Our target was a STAS/SEC14 domain-containing protein from Salinimicrobium catena, possibly a single domain of it, and our binder was a nanobody.

Target sequence: MRVIFLDSLFRFKLILLFSPPIPLQTMINTIELEFATIRIYENLIVTECNEGVLLDVPKNRKVLELAGEVFNNEAFGYISNRINSYAVDPMVYREAAAHPQLKAIAVVSENELARSSAKLEKQFYTNKNPFQIFSSLEEAKIWIREIMAHQSKKESANW

Starting nanobody: QVQLVESGGGLVQAGGSLRLSCAASGFTDYNYIGYWYRQAPGKEREWVAAIGSSGSYKRYADSVKGRFTISRDNAKNTVYLQMNSLKPEDTAVYYCNVEDEYSTTRSRNYWGQGTQVTVSA

Here is the predicted structure of the unmutated complex.
């Protein structure tokens, strides 16, 4: 408990304590839920569901609400890192499509059949934000960073 | 302890070239993602390029595509940015960033102190 709270305060304090223009990547945090592990980065989250889970609408809503709180009106990317066997109710993508901060979804699996299944899930994601499937977590992270960098430039241009 | 040291910055005329280096020390392997960012005076930090741990997967910001090349030498634990056809708009402090692969508790990010690149008209 104190570690999670201290991590958030540490991020805030670290920004305030450094006076020269040194860009600091603040703390990455890990949150354990009953059904999944969520890893938080500067502008993306990685969700890893436990073996045998059904990721249904209530569970995914909890993840999206957590991400919304963590990023506090800032845009973020979402990576579903499918290192375990679990099922996804494709209706989760309705709420994902409606989430104002969620700008990109990546699905990662080393398993070819699981990646083919994710292509079917993609059809349920009905907004215009990018959705892409990868065999490598590294590639997904890099792709999300590229998408999020484009969002930053668009926001700066509109101001 | 992990440390990143950028080098290779300097003053160059528009159209010129520079090669930035980021020497990473304190890693036991080279299983990390390498990044370059830059920050011009009065602007927010912006992402420039990324390279995967094997060196084969590379991505670039639109503003530098075709002019900049990211690379790495894993035997030297060094990430490079070759900058060609430089423009005054490329003037910034360039920062190396690496993201260590997480395994148990949390992923780690490391930043260098930056190297100045100035492109004169």
């Amino acid at each position: 408990m104190r570690v999670i709270f201290l991590d958030s305060l540490f991020r805030f304090k670290l920004i305030l304590l450094f006076s020269p223009p040194i860009p600091l990547q603040t703390m990455i945090n890990t949150i354990e839920l009953e059904f999944a592990t969520i890893r938080i980065y500067e502008n993306l989250i990685v969700t890893e569901c436990n073996e045998g889970v059904l990721l249904d609408v209530p569970k995914n809503r909890k993840v999206l609400e957590l991400a919304g709180e963590v990023f506090n009106n800032e845009a973020f990317g979402y990576i579903s890192n499918r290192i375990n066997s679990y099922a996804v109710d494709p209706m989760v993508y309705r709420e994902a499509a409606a989430h104002p901060q969620l700008k990109a979804i990546a699905v990662v699996s080393e398993n070819e059949l699981a990646r083919s299944s994710a292509k079917l899930e993609k059809q349920f994601y009905t907004n215009k934000n990018p959705f892409q499937i990868f065999s490598s977590l590294e590639e997904a992270k890099i792709w999300i960073r590229e998408i999020m960098a484009h969002q930053s430039k668009k926001e700066s241009a509109n101001w | 302890q992990v440390q990143l040291v950028e080098s290779g910055g300097g003053l160059v005329q528009a159209g010129g070239s520079l090669r930035l280096s980021c020497a990473a020390s304190g890693f036991t392997d080279y299983n990390y993602i390498g990044y370059w960012y830059r920050q011009a005076p009065g602007k927010e930090r912006e992402w420039v390029a990324a390279i995967g741990s094997s060196g084969s997967y590379k991505r670039y910001a639109d503003s530098v595509k075709g002019r900049f090349t990211i690379s790495r030498d894993n035997a030297k634990n060094t990430v490079y940015l070759q900058m060609n056809s430089l423009k005054p708009e490329d003037t910034a402090v360039y920062y190396c960033n690496v993201e260590d692969e997480y395994s148990t508790t949390r992923s780690r990010n490391y930043w260098g102190q930056g190297t100045q690149v100035t492109v004169s008209a």

Residues are numbered sequentially along each chain, with no antibody scheme. Every structure and every effect on binding came from a prediction model, and none was measured.

The nanobody began against a helical stretch of the target. Its Ile33, Ala50, Tyr57 and Arg59 gathered around the target's hydrophobic Ile142, with polar contacts on either side. The binder's Ser53 hydrogen-bonded to Glu138, Arg59 and Lys65 paired with Glu146, and acidic residues in CDR3 reached Lys141 and Arg145. A script then chose mutations, each step building on the best design so far, which we will call the template.

## Step 1: Y35I and E99S

With Y35I and E99S, the nanobody was predicted to bind far more weakly, and the model could not place it reliably. The binder's Tyr35, in CDR1, had rested against the target's Arg145, while Glu99, in CDR3, had formed salt bridges with Lys141 and Arg145. Serine cannot balance those charges, a plausible cost, though both positions changed together. We kept the template.

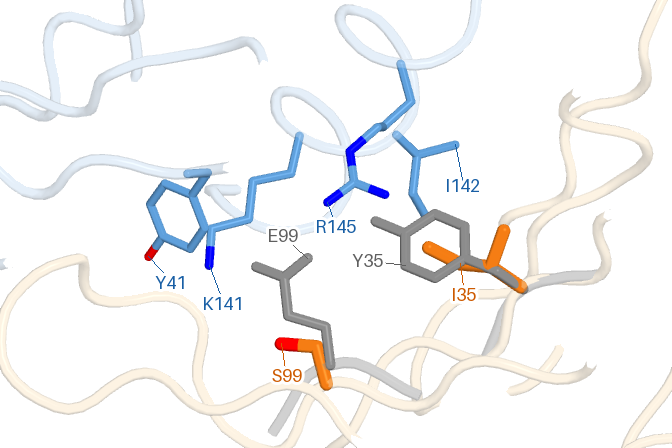
E99S and Y35I are overlaid on the earlier pose near Tyr41, Lys141 and Arg145, with old side chains gray, new ones orange and target residues blue. These views use one predicted model apiece and draw its polar contacts as dashes; a bond that most other predictions lack is treated as absent in the text.

## Step 2: R59Y and R106E

Next came R59Y and R106E, which left the design much less likely to bind, by the model. No dependable pose emerged, and the template stayed. The binder's Arg59, in CDR2, had touched the target's Ile142 and paired with Glu146, whereas Arg106, in CDR3, only grazed the target. Tyrosine lacks the positive charge, so the lost salt bridge was the likelier culprit.

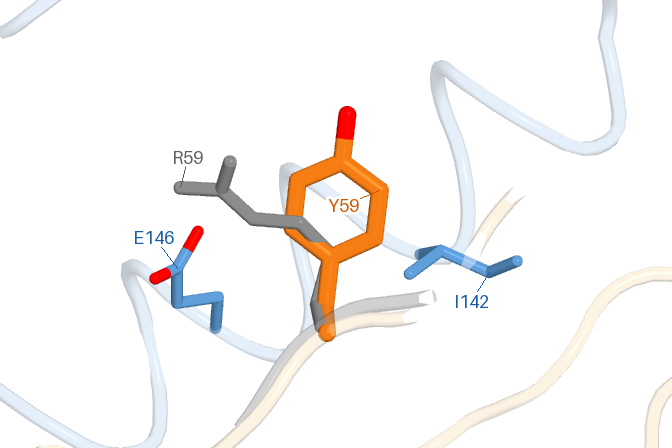
R59Y is overlaid on the earlier pose beside the target's Ile142 and Glu146.

## Step 3: E101V and T104Q

The CDR3 mutations E101V and T104Q left predicted binding about the same. The pose shifted, and Val101 replaced glutamate's salt bridge to the target's Lys141 with a backbone hydrogen bond, also leaning on Glu138. Gln104, like the threonine before it, made only glancing contact. The new contacts may have offset the lost one. Neither mutation was kept.

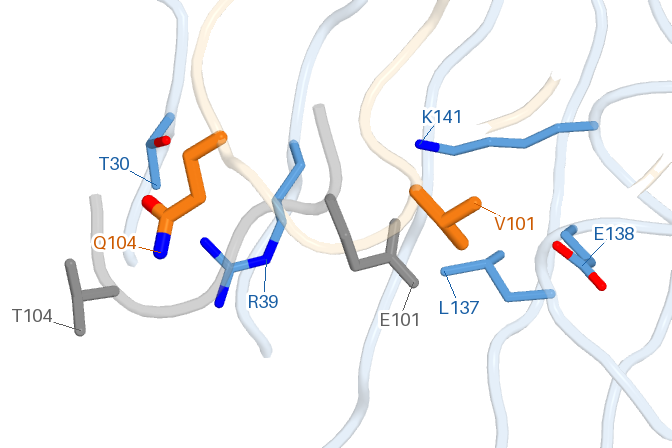
E101V and T104Q are shown with the target's Thr30, Arg39, Glu138 and Lys141.

## Step 4: A50D and N109H

Together, A50D and N109H were predicted to destabilize the complex severely, and both were dropped. The model offered no trustworthy pose. The binder's Ala50, in CDR2, had sat against the target's Ile142, while Asn109, in CDR3, merely brushed Gln25 and Ile28. Burying aspartate against a hydrocarbon side chain is costly, which may explain the result.

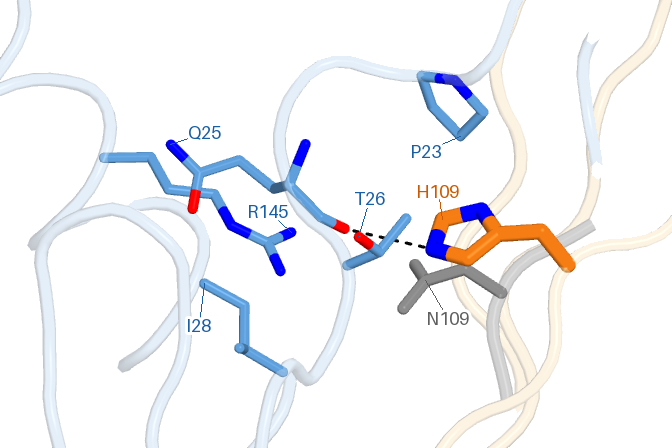
N109H is shown near the target's Gln25, Thr26 and Ile28.

## Step 5: Y57I and Y102P

A variant with Y57I and Y102P performed on a par with the template in silico. In a shifted pose, the binder's Ile57, in CDR2, kept tyrosine's contact with the target's Glu139 but lost Ile142. Pro102, in CDR3, settled against Asn29, Arg39 and Tyr41, where tyrosine had made little contact. Elsewhere, hydrogen bonds to Arg145 and Glu42 appeared as Arg59 lost its salt bridge. Gains and losses apparently cancelled, and the template stood.

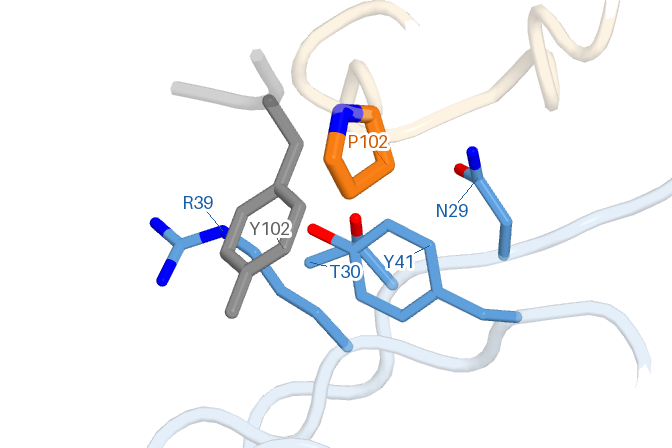
Y102P is shown near the target's Asn29, Arg39 and Tyr41, with the old binder overlaid on the new pose.

## Step 6: Y57A and N109K

Combining Y57A with N109K was predicted to impair binding greatly, with no reliable pose, so neither was kept. The binder's Tyr57 had covered the target's Glu139 and Ile142, and alanine offers much less surface than tyrosine or the isoleucine just tried. That loss may have mattered, as may the new charge at the peripheral position 109.

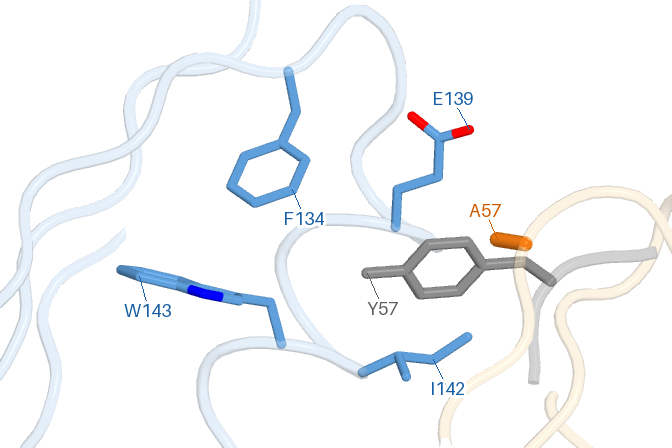
Y57A is shown with the target's Phe134, Glu139, Ile142 and Trp143.

## Step 7: Y35W and Y57F

With Y35W and Y57F, the nanobody underperformed the template in silico and was set aside. Yet the binder's Trp35 still met the target's Arg145 and now reached Ile142, while Phe57 retained tyrosine's contacts with Glu139 and Ile142. The framework's Asp62 even gained a contact with His150. These contacts did not explain the decline.

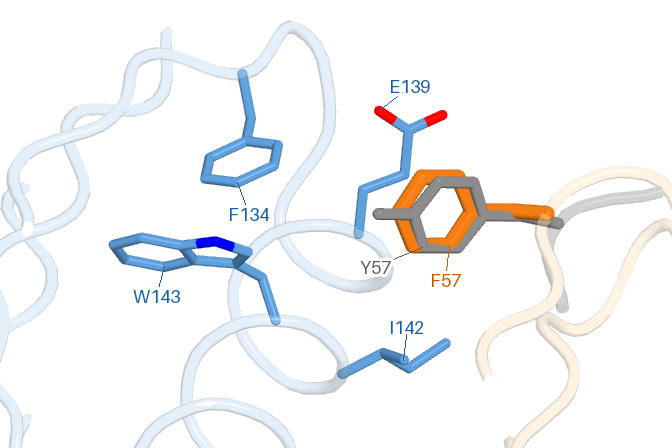
Y57F is shown beside the target's Phe134, Glu139, Ile142 and Trp143.

## Step 8: Y35E and R106E

The pair Y35E and R106E was predicted to bind more tightly, and became the new template. The binder's Glu35 still lay against the target's Arg145 but now formed a salt bridge, which tyrosine, isoleucine and tryptophan cannot do. Glu106 made no lasting contact, where arginine had skimmed Val3, Met27 and Thr30. The new charge pair probably drove the gain. Since R106E was tolerated here, suspicion in step 2 fell further on R59Y.

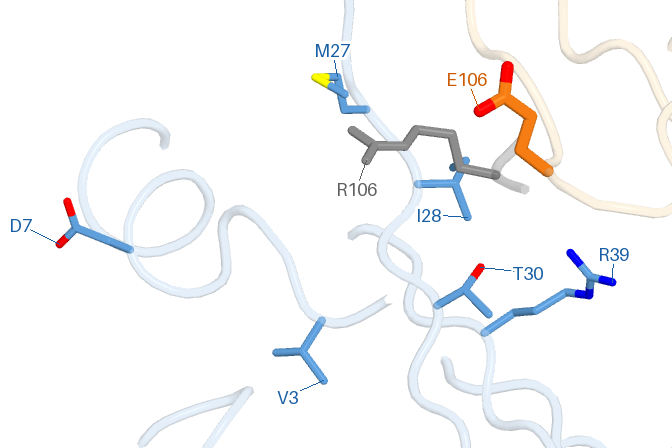
R106E is shown near the target's Val3, Met27, Thr30 and Arg39.

## Step 9: S53F and E99D

Introducing S53F and E99D made binding far less likely, by the model, which found no convincing pose. In CDR2, Ser53 had hydrogen-bonded to the target's Glu138 through both backbone and side chain, and phenylalanine replaces its hydroxyl with bulk. Aspartate at binder position 99 keeps the charge but may fall short of Lys141 and Arg145. Either could have been responsible, and neither was retained.

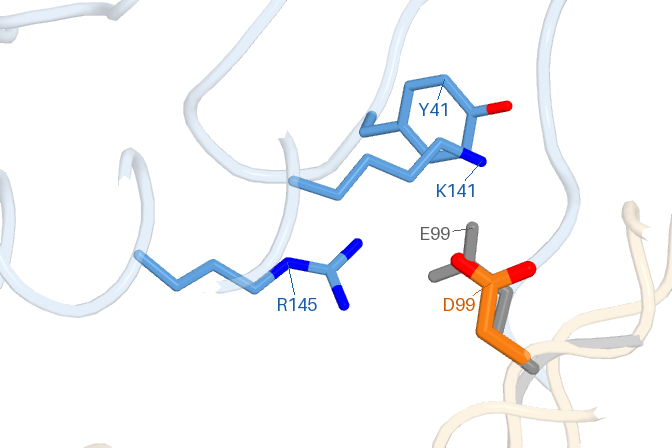
E99D is overlaid on the earlier pose near the target's Tyr41, Lys141 and Arg145.

## Step 10: I51F and Y57K

Two CDR2 mutations, I51F and Y57K, were predicted to weaken binding sharply and were discarded. The model could not settle on a pose. The binder's Ile51 had hardly reached the target's Ile142, so a larger ring there might have disturbed the nanobody itself. Lysine at position 57 could in principle pair with Glu139, but probably covers Ile142 poorly.

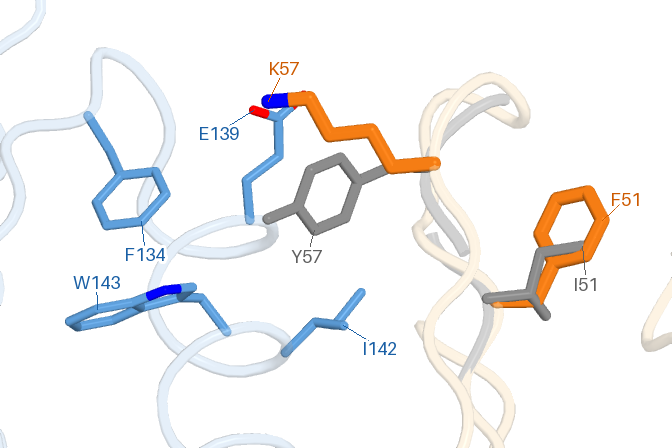
Y57K and I51F are overlaid on the earlier pose near the target's Glu139, Ile142 and Trp143.

## Step 11: I51W and E101Y

The variant carrying I51W and E101Y underperformed badly in silico and gave no credible pose, leaving the template unchanged. Tyrosine removed the charge with which the binder's Glu101 had met the target's Lys141, but valine had done that without net harm. Bulk seemed the better explanation, either there or at position 51, which had again received an aromatic ring.

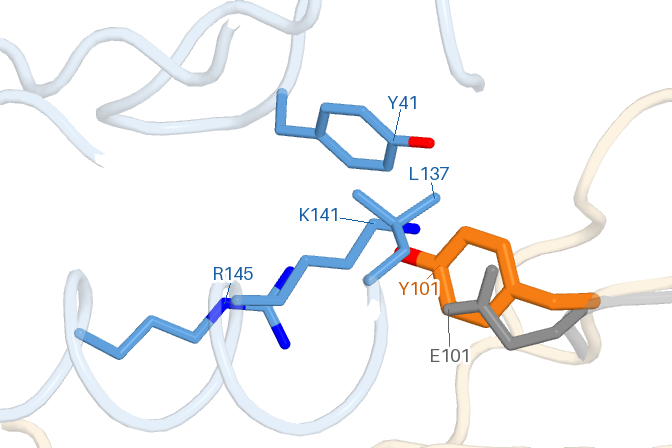
E101Y is overlaid on the earlier pose near the target's Tyr41, Lys141 and Arg145.

## Step 12: T104R and E106Y

In CDR3, T104R and E106Y were predicted to stabilize the complex, and the template took on both. The binder's Thr104 had made a backbone hydrogen bond to the target's Arg39. In a shifted pose, Arg104 formed a salt bridge with Glu48, despite lying near the like-charged Arg39. Tyr106 rested on Met27, a hydrophobic partner that glutamate had left unused.

The binder's Glu101 also gained contacts with Ile28 and Tyr41, and Tyr102 hydrogen-bonded to Gln25. The benefit probably came from this wider hold on the target's strands and loops, and could not be assigned to one mutation.

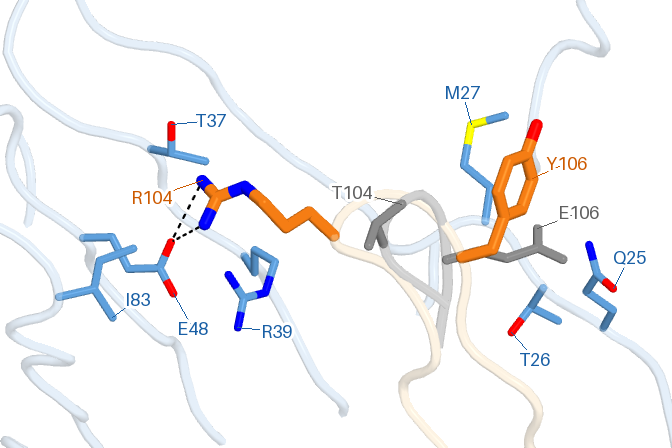
T104R and E106Y are shown near the target's Met27, Arg39 and Glu48, with the old binder overlaid on the new pose.

## Step 13: E101L and N109Q

With E101L and N109Q, the design was predicted to bind more weakly, so we kept the template. By now the binder's Glu101 paired with the target's Arg39 and Lys141, hydrogen-bonded to Tyr41 and touched Ile28. Leucine met only Glu138, and Gln109 remained marginal. The pose moved, and the binder's Tyr102 and Thr105 lost hydrogen bonds to Gln25 and Ile28. Glu101 seemed to matter more than in step 3, now that it had more partners.

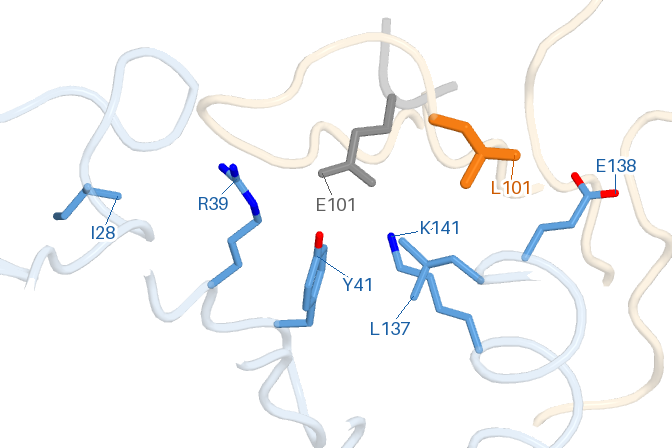
E101L is shown with the target's Ile28, Arg39, Tyr41, Glu138 and Lys141.

## Step 14: Y32D and G52D

The mutations Y32D and G52D were predicted to impair binding heavily, and no reliable placement was found. The binder's Tyr32, in CDR1, and Gly52, in CDR2, had both lain just within reach of the target's Glu138. Two aspartates there would probably repel it, and one could also crowd Ile142. Both were dropped.

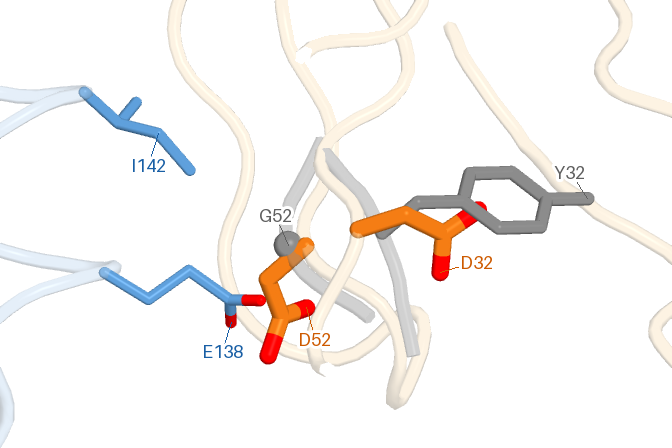
G52D and Y32D are overlaid on the earlier pose beside the target's Glu138 and Ile142.

## Step 15: I33F and A50Y

After I33F and A50Y, the nanobody was much less likely to bind, by the model, and its pose was uncertain. The binder's Ile33, in CDR1, had fitted against the target's Glu138, Lys141 and Ile142, with Ala50 also touching Ile142. Two aromatic rings probably overfilled this snug space. The template remained.

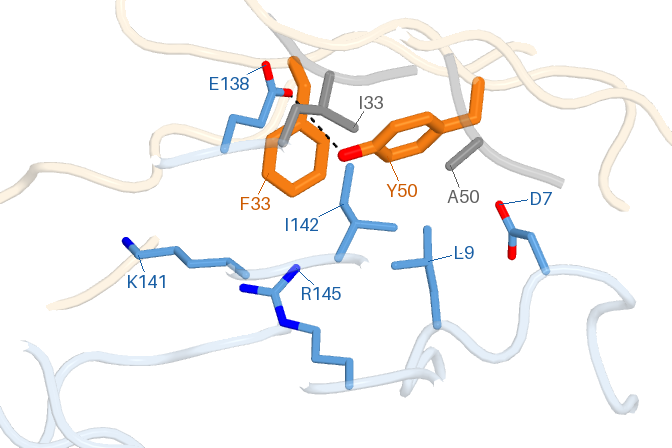
I33F and A50Y are shown around the target's Glu138, Lys141, Ile142 and Arg145.

## Step 16: G52D and E101L

Pairing G52D with E101L was predicted to destabilize the complex greatly, leaving no dependable pose, and neither was kept. Leucine again removed the charge that the binder's Glu101 offered the target's Arg39 and Lys141. The drop was larger than in step 13, suggesting that aspartate in place of Gly52, close to Glu138 and Ile142, added harm of its own.

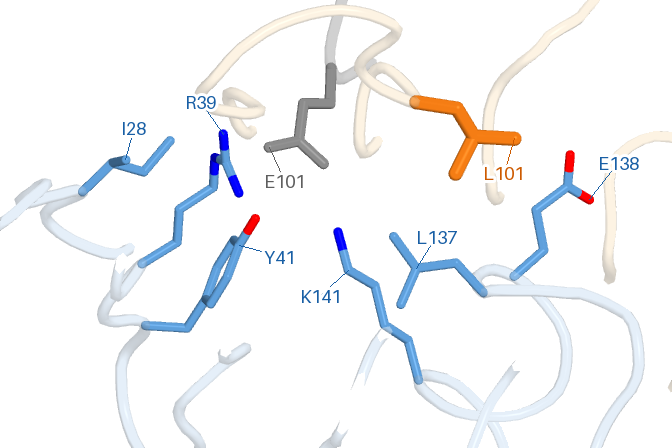
E101L is shown among the target's Arg39, Tyr41, Glu138 and Lys141.

## What the target asked of a binder

The best design was the template from step 12, differing from the start by Y35E, T104R and R106Y. It far outperformed the starting nanobody in silico, although the model was only moderately confident in its interface.

Final nanobody: QVQLVESGGGLVQAGGSLRLSCAASGFTDYNYIGEWYRQAPGKEREWVAAIGSSGSYKRYADSVKGRFTISRDNAKNTVYLQMNSLKPEDTAVYYCNVEDEYSRTYSRNYWGQGTQVTVSA

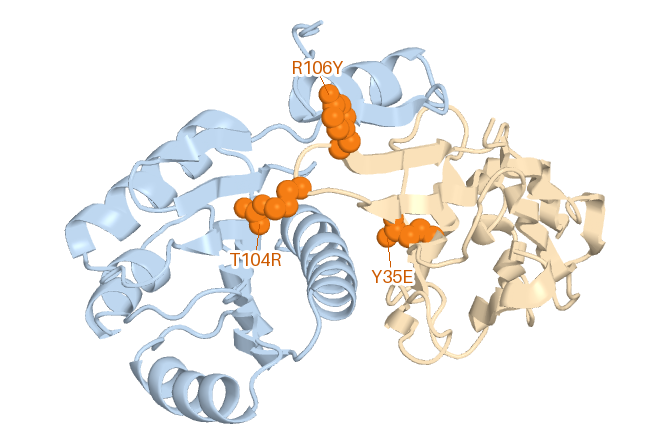
The whole final complex is shown with the target pale blue, the binder pale orange and side chains that differ from the start as orange spheres.

The predictions favored a close hydrophobic fit around the target's Ile142, supplied by the binder's Ile33, small Ala50 and broad Tyr57. Around that fit they favored complementary polar groups: glutamates at binder positions 35, 99 and 101 facing the target's Arg145, Lys141 and Arg39, positive charges at 59 and 65 facing Glu146, and a small hydrogen-bonding residue at 53 facing Glu138. They also favored a CDR3 that reached the neighboring strands, with arginine at 104 for Glu48 and tyrosine at 106 for Met27.

Since mutations always came in pairs, the warnings were inferences too. The predictions argued against added aromatic bulk at binder positions 33, 50, 51 and 53, new acids near the target's Glu138 or Ile142, alanine or lysine at binder position 57, and giving up the charge or reach of the residues that paired with the target's helix.